The target is 2,5-diketo-D-gluconic acid reductase B from Pseudomonadota, possibly just one domain of it. Its binding site combines a β-strand and adjoining loops with helices bearing hydrophobic and positively charged side chains.

Target sequence: MAIPAFGLGTFRLKDDVVISSVITALELGYRAIDTAQIYDNEAAVGQAIAESGVPRHELYITTKIWIENLSKDKLIPSLKESLQKLRTDYVDLTLIHGRHQTMKSLLKSLCRRCWKPKNKG

Starting minibinder, 71 residues: GTYRVTHEVPKGEEYYLLILYDDDLEALPISSDDKSVEFTLDKDPKNISPLIASDGEGKPARYNLFLEKLN

A model of the two together, with the target as the first chain:
């Protein structure tokens, strides 16, 4: 089941237009909200959710990482900033929004238990 | 605790599920042929966030994740 494309309601929308659009969608019963760091509207989305009175646990919030934040020094801080703007401790889905960078290179730079061999060799 | 992520991702690209918990990031490969992946953390984090990563440009309508704690 795909996530509804409600995120088009926030693309290119700023400030009061975002707030009214999100509130209207929530009044209509939508519970999935799509935003992104590059849309520069996460704070307005967070405000609209807070003003709506819909409990956080009923919502499915998606955001997306801006390609300029795809680095060891920026990825995690940028996610924390997005959470602060959205006024929540978590989002349900984060997408990497961008291209031309391989996932293996990104994972290696993040210094983690990166991908492991599957159960079959 | 043990967690499960149910996922739906478009076919034709390589995907990783990244799990951000407390300030750590782990990566798990996923396939569009599977519906879920399970993993265990030694302790339950205060915050846990799943991410889907691919080299391609993402399409909002075809990505779905559902994270749940099993125990």
């Amino acid at each position: 089941m795909a996530i509804p494309a409600f995120g088009l309601g926030t693309f290119r929308l700023k400030d009061d237009v975002v707030i009214s659009s999100v509130i209207t969608a929530l009044e209509l019963g939508y519970r999935a909200i799509d935003t992104a760091q590059i849309y520069d509207n996460e704070a307005a989305v967070g405000q609209a959710i807070a003003e709506s009175g819909v409990p956080r646990h009923e919502l499915y919030i998606t955001t997306k990482i801006w390609i300029e934040n795809l680095s060891k020094d920026k990825l995690i801080p940028s996610l924390k900033e997005s959470l602060q703007k959205l006024r929540t401790d978590y989002v349900d889905l984060t997408l990497i929004h961008g291209r031309h960078q391989t996932m293996k290179s990104l994972l290696k730079s993040l210094c983690r238990r990166c991908w492991k061999p599957k159960n079959k060799g | 605790g043990t967690y499960r992520v149910t996922h739906e991702v478009p076919k034709g690209e390589e995907y990783y599920l990244l799990i951000l918990y407390d300030d750590d990031l782990e990566a798990l490969p996923i396939s569009s042929d599977d519906k879920s992946v399970e993993f265990t953390l030694d302790k339950d984090p205060k915050n846990i966030s799943p991410l889907i990563a691919s080299d391609g440009e993402g399409k909002p309508a075809r990505y779905n994740l559902f994270l749940e704690k099993l125990n």

None of these binders has been made or assayed; structures and outcomes alike are computed.

At the start, binder Pro50 and Ile52 pair through backbone hydrogen bonds with target Thr94 and Ile96. Binder Tyr16, Leu18, Leu20 and Leu25 cover target Leu79, Met103, Leu107 and Leu110, while binder Asp23, Asp24 and Glu26 form salt bridges with target Lys80, Arg112 and Arg113. Each variant is built on, and compared with, the best design so far, called the template.

What do D24Q and S49I do to the starting design?

Predicted affinity is lower. Binder Asp24 had a salt bridge with target Arg112, which neutral glutamine cannot form, and Ser49 only grazed target Tyr90 and Val91. The variant has no reliable binding geometry, so neither mutation can be singled out.

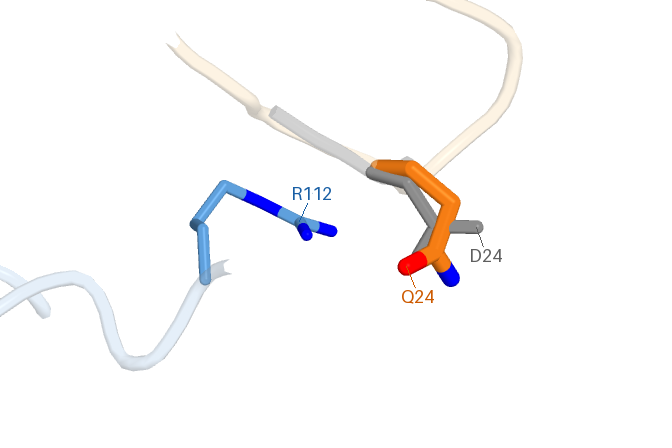
D24Q near target Arg112, with the variant overlaid on the template's pose, the old side chain in gray, the new in orange and the target residue in blue. Here and below, any dashes link polar atoms that lie close in one sampled model; a bond that most other predictions lack is treated as absent in the text.

How does the binder fare with P50Y and D55E?

It comes out far ahead in the prediction and becomes the template. The binder shifts: where Pro50 paired with target Thr94, Tyr50 makes backbone hydrogen bonds to target Asp89 and Val91 and rests against Tyr90. Unlike proline, tyrosine has a backbone NH to donate, which may encourage this pairing. Binder Asp55 scarcely reached the target, whereas the longer Glu55 lies against target Met103 and Lys104 and hydrogen-bonds to their backbone. Either mutation could drive the gain, which comes despite the loss of binder Asp24's salt bridge.

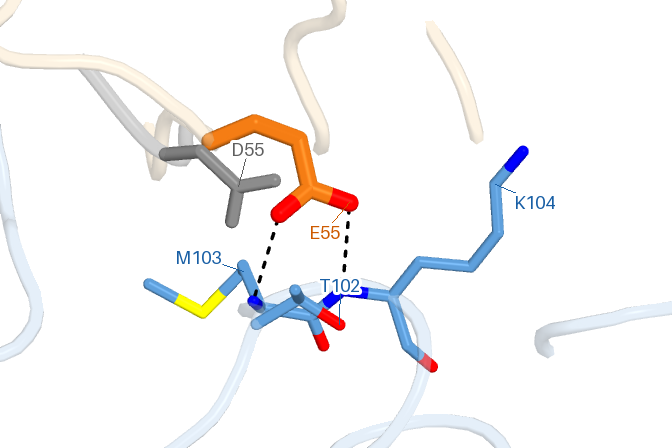
D55E beside target Thr102, Met103 and Lys104, with the old binder overlaid on the new pose.

What follows from adding E57P and N64A?

Computed binding goes down sharply. Binder residue 57 trades a faint contact with target Leu95 for one with His97, and residue 64 goes from brushing target Tyr60 to resting on Ile3. The binder moves, regaining Asp24's salt bridge but losing the contacts of its Glu14 and Tyr16 with target Lys104. An altered loop shape may be responsible.

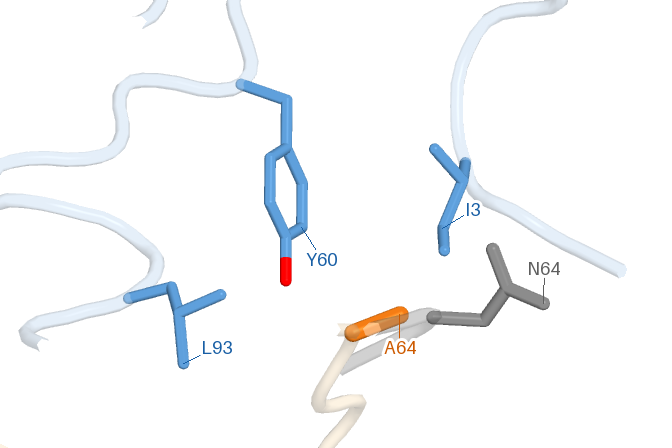
N64A with target Ile3, Tyr60 and Leu93, the old binder superimposed on the new pose.

Do D24R and G58A help or hurt?

The pair is computed to be unfavorable. Binder Asp24 only skimmed target Ile76, but Arg24 sits near target Arg112, where like charges probably repel. In the binder's loop, Ala58 packs against target Leu93, which glycine hardly reached. That added packing comes alongside the loss of backbone pairing between binder Ile52 and target Val91.

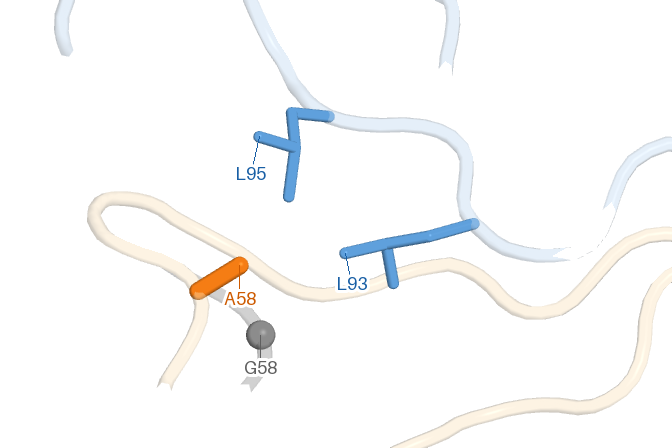
G58A next to target Leu93 and Leu95.

What if G58A is paired with S54I?

Predicted affinity is much lower. Binder Ser54 paired with the backbone of target Thr94; in a shifted pose, Ile54 pairs with target Ile96 and Gly98 and leans on His97. Binder Ala58 makes only glancing contacts, as glycine did, and Tyr16 loses target Met103 and Lys104. The displacement may be the cost, though it cannot be assigned to either mutation alone.

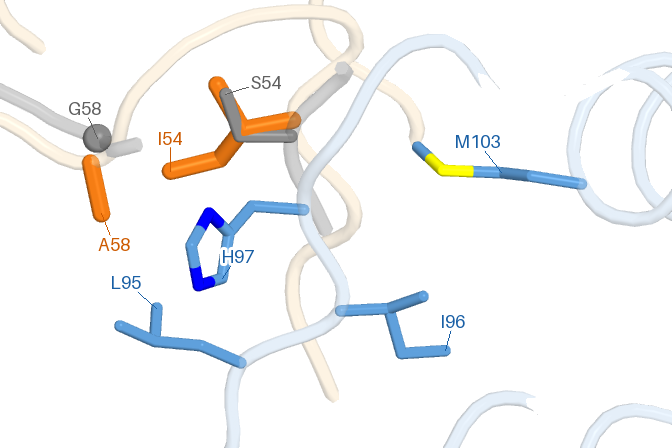
S54I and G58A near target Leu95, Ile96, His97 and Met103, with the old binder overlaid on the new pose.

How do L51R and E57K affect the template?

The variant falls far behind in the prediction, with no dependable pose. Binder Leu51 lay against target Val91 and Thr94, a spot that probably suits a hydrophobic side chain better than charged arginine. Binder Glu57 had little contact with target Leu95, but its charge reversal may also contribute.

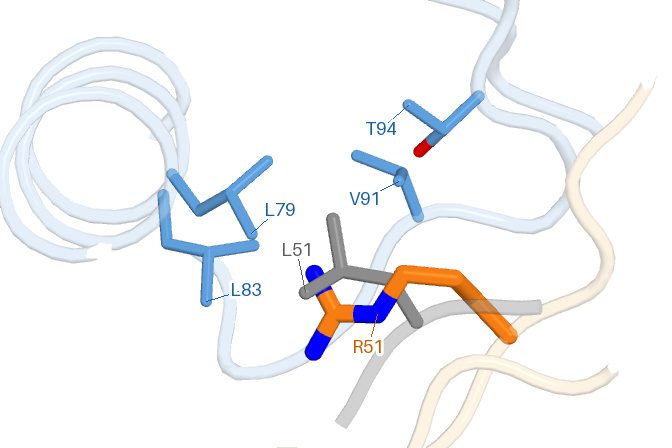
L51R among target Leu79, Leu83, Val91 and Thr94.

What is the effect of D24G with I52Q?

Computed binding drops steeply, and the binder cannot be placed with confidence. Its Asp24 was marginal to the interface, whereas Ile52 paired with the backbone of target Val91 and Thr94. Glutamine could make those bonds too, but it favors a β-strand less than isoleucine does, and glycine may loosen the strand at position 24.

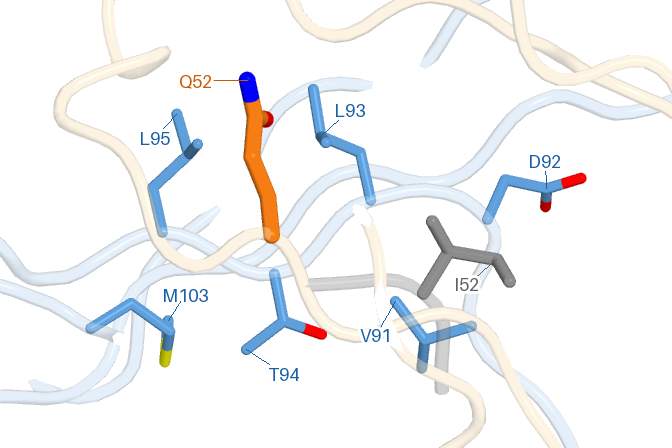
I52Q near target Val91 through Leu95, with the variant overlaid on the template's pose.

Where do Y50R and R62V leave the design?

They leave it far behind in the prediction, without a settled pose. The mutations remove the binder's Tyr50 ring from target Tyr90 and its long Arg62 side chain from target Tyr60. Losing cover on either aromatic residue could plausibly matter.

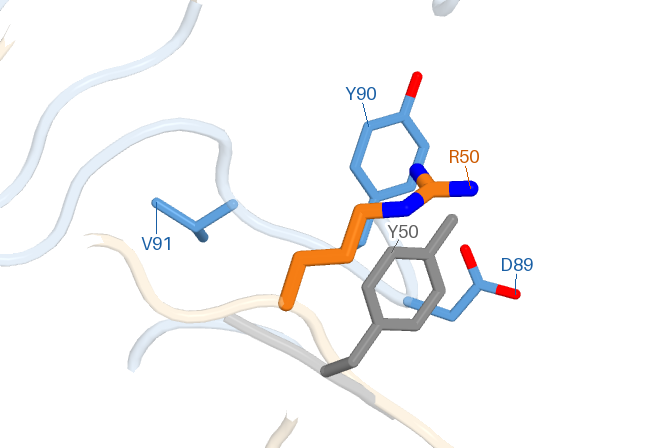
Y50R beside target Asp89, Tyr90 and Val91, with the variant superimposed on the template's pose.

What happens with Y16V and D24L?

The combination is computed to be strongly unfavorable, and no trustworthy pose emerges. Binder Tyr16 spanned target Met103, Lys104 and Leu107, a stretch that valine is probably too small to cover. Binder Asp24 only brushed target Ile76, although an effect of leucine there cannot be excluded.

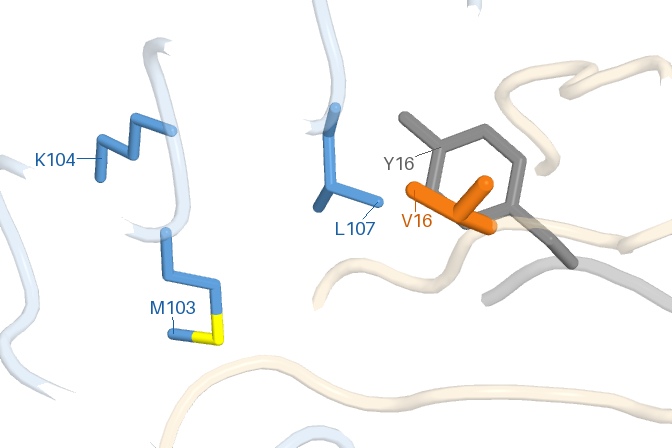
Y16V facing target Met103, Lys104 and Leu107.

How does a variant carrying L20I and S54G compare?

Its predicted affinity is much lower. Binder Leu20 packed against target Ile76 and Leu79, while Ile20 meets Leu79 and Lys80. Binder Gly54 keeps serine's backbone pairing with target Thr94, yet binder Tyr16, Leu51 and Tyr63 lose contact with target Met103, Thr94 and Asp92, respectively. Different branching at 20 or greater flexibility at 54 may loosen the wider fit.

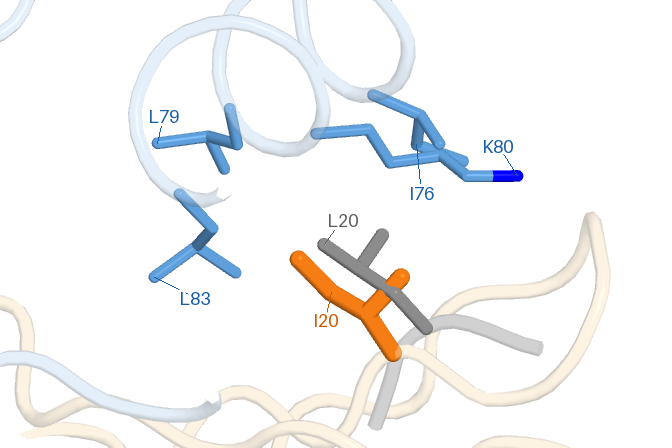
L20I among target Ile76, Leu79, Lys80 and Leu83.

What comes of combining L25F with E57K?

Computed binding goes down a long way, leaving no credible pose. Binder Leu25 sat against target Ile76, where a rigid phenyl ring may fit poorly. Binder Glu57 hardly met the target, but E57K has now appeared in two large losses, so the charge reversal is also a suspect.

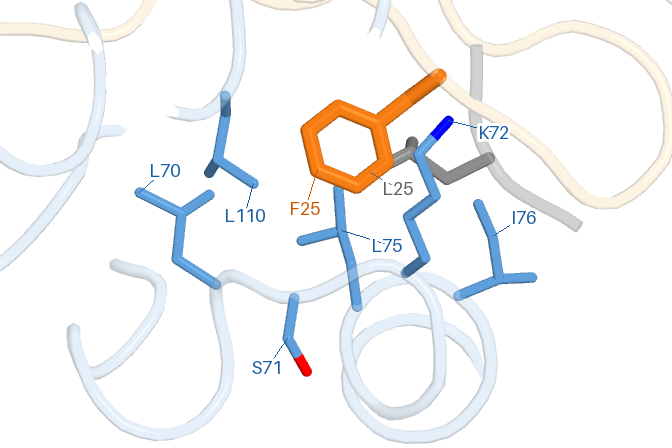
L25F near target Lys72, Leu75, Ile76 and Leu110.

And if L20I is combined with Y50V?

This variant comes out far behind in the prediction, and its placement is uncertain. Binder Leu20 had contacted target Ile76 and Leu79, and Tyr50 had covered target Tyr90. Valine offers less surface than the ring, but L20I also featured in an earlier loss, so the cause remains open.

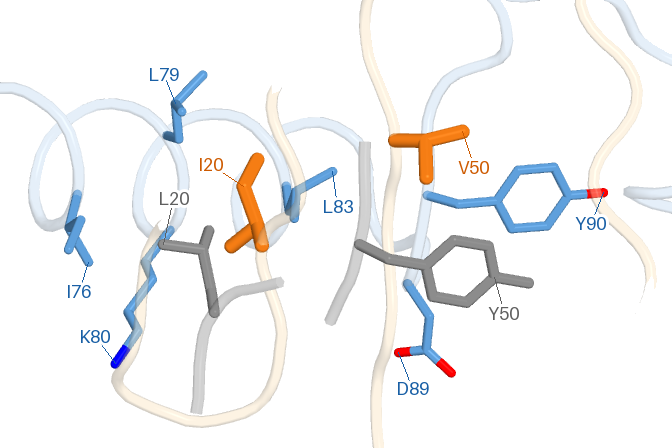
L20I and Y50V with target Ile76, Leu79, Asp89 and Tyr90.

How does the template respond to L20Q and N64I?

Predicted affinity falls greatly, with no well-defined complex. Glutamine puts a polar amide where binder Leu20 met the hydrophobic target residues Ile76 and Leu79, probably a poor match. Binder Asn64 only grazed target Tyr60, so its contacts say little about the second mutation.

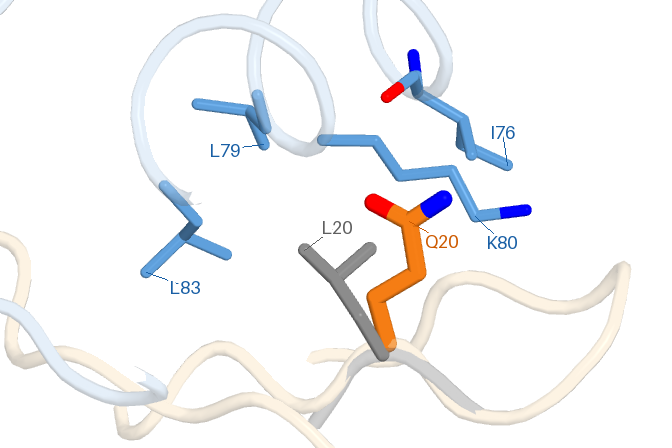
L20Q near target Ile76, Leu79, Lys80 and Leu83, with the variant overlaid on the template's pose.

Which way do D24A and R62L move the prediction?

Computed binding goes down. Binder Ala24 skims target Ile76 as aspartate did, and Leu62 rests on target Tyr60 as arginine did, so the local contacts do not explain the result. Elsewhere, binder Tyr16 leaves target Met103, and binder Asp22 and Ile52 lose hydrogen bonds to target Lys80 and Val91.

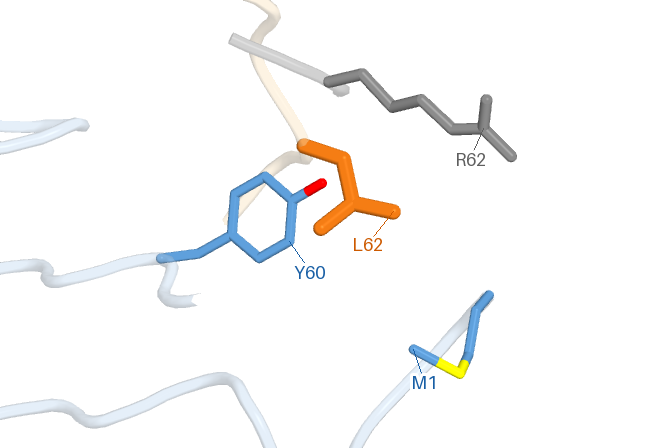
R62L beside target Met1 and Tyr60.

What do L25N and L51T do together?

They are computed to be highly unfavorable, and the binder's position on the target is unresolved. Binder Leu25 rested against target Ile76, and binder Leu51 against target Val91 and Thr94. Both mutations replace a strand leucine with a smaller, more polar residue, which probably gives up hydrophobic packing, though their shares of the loss cannot be separated.

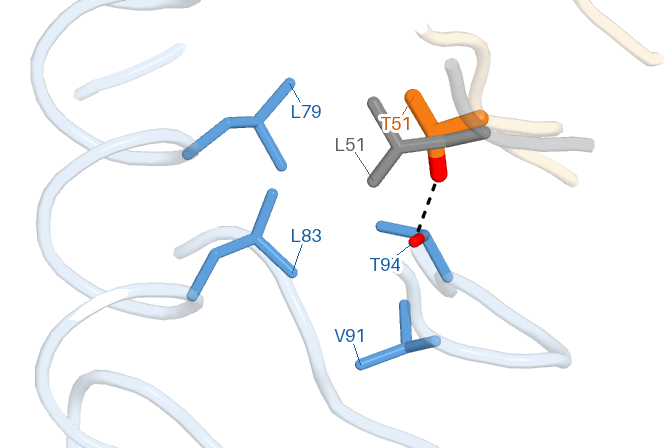
L51T among target Leu79, Leu83, Val91 and Thr94.

What results when S54I is paired with L65P?

Predicted affinity is much higher, and this variant becomes the template. Binder Ile54 keeps serine's backbone pairing with target Thr94 and extends it to Ile96. Binder Gly56 now also pairs with Ile96, and both Gly56 and Glu57 hydrogen-bond to target His97, although polar contacts with target Lys104 are lost. Binder Pro65 lies against target Tyr90 and Asp92, as leucine did. Isoleucine may steady the strand while proline stiffens the loop. Since S54I fared badly alongside G58A, either its effect depends on its partner or L65P supplies the gain.

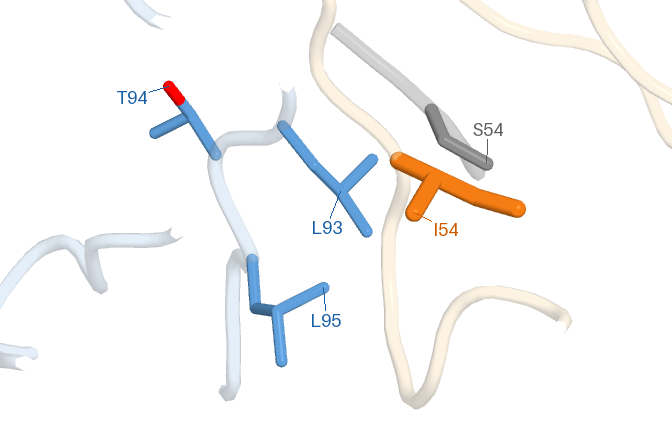
S54I alongside target Leu93, Thr94 and Leu95.

The best design overall carries P50Y, S54I, D55E and L65P. It comes out far ahead of the start in the prediction, with a confidently modelled interface.

Final sequence: GTYRVTHEVPKGEEYYLLILYDDDLEALPISSDDKSVEFTLDKDPKNISYLIAIEGEGKPARYNPFLEKLN

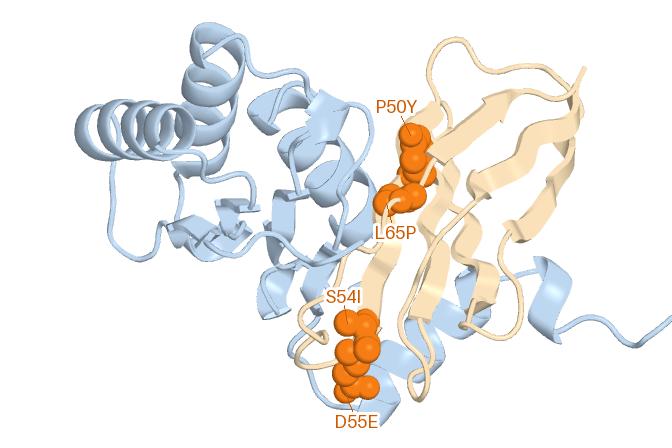
The whole final complex, with the target in pale blue, the binder in pale orange and the side chains that differ from the start as orange spheres.

The predictions favor, above all, a binder strand that pairs backbone to backbone with the target from Asp89 to Ile96. Binder Tyr50, Ile52, Ile54 and Gly56 provide that pairing. The preferred side chains appear to be an aromatic at 50 against target Tyr90, a hydrophobic one at 51 against target Val91, and strand-forming isoleucines at 52 and 54, the latter accompanied by proline at 65. Binder Glu55 reaches target Met103, Glu57 hydrogen-bonds to target His97, and Arg62 both covers and hydrogen-bonds to target Tyr60.

On the helices, the predictions favor hydrophobic cover: binder Tyr16 and Leu18 on target Leu107, and binder Leu20 and Leu25 across target Ile76, Leu79 and Leu110. Acidic binder residues 23 and 26 complement target Lys80 and Arg112.

The predictions argue against positive charge at binder positions 24, 50, 51 and 57, polar amides at 20, 25 and 52, smaller replacements for the tyrosines at 16 and 50, and reshaping the leucines at 20 and 25. Because every variant changes two residues, these preferences for individual positions remain inferences.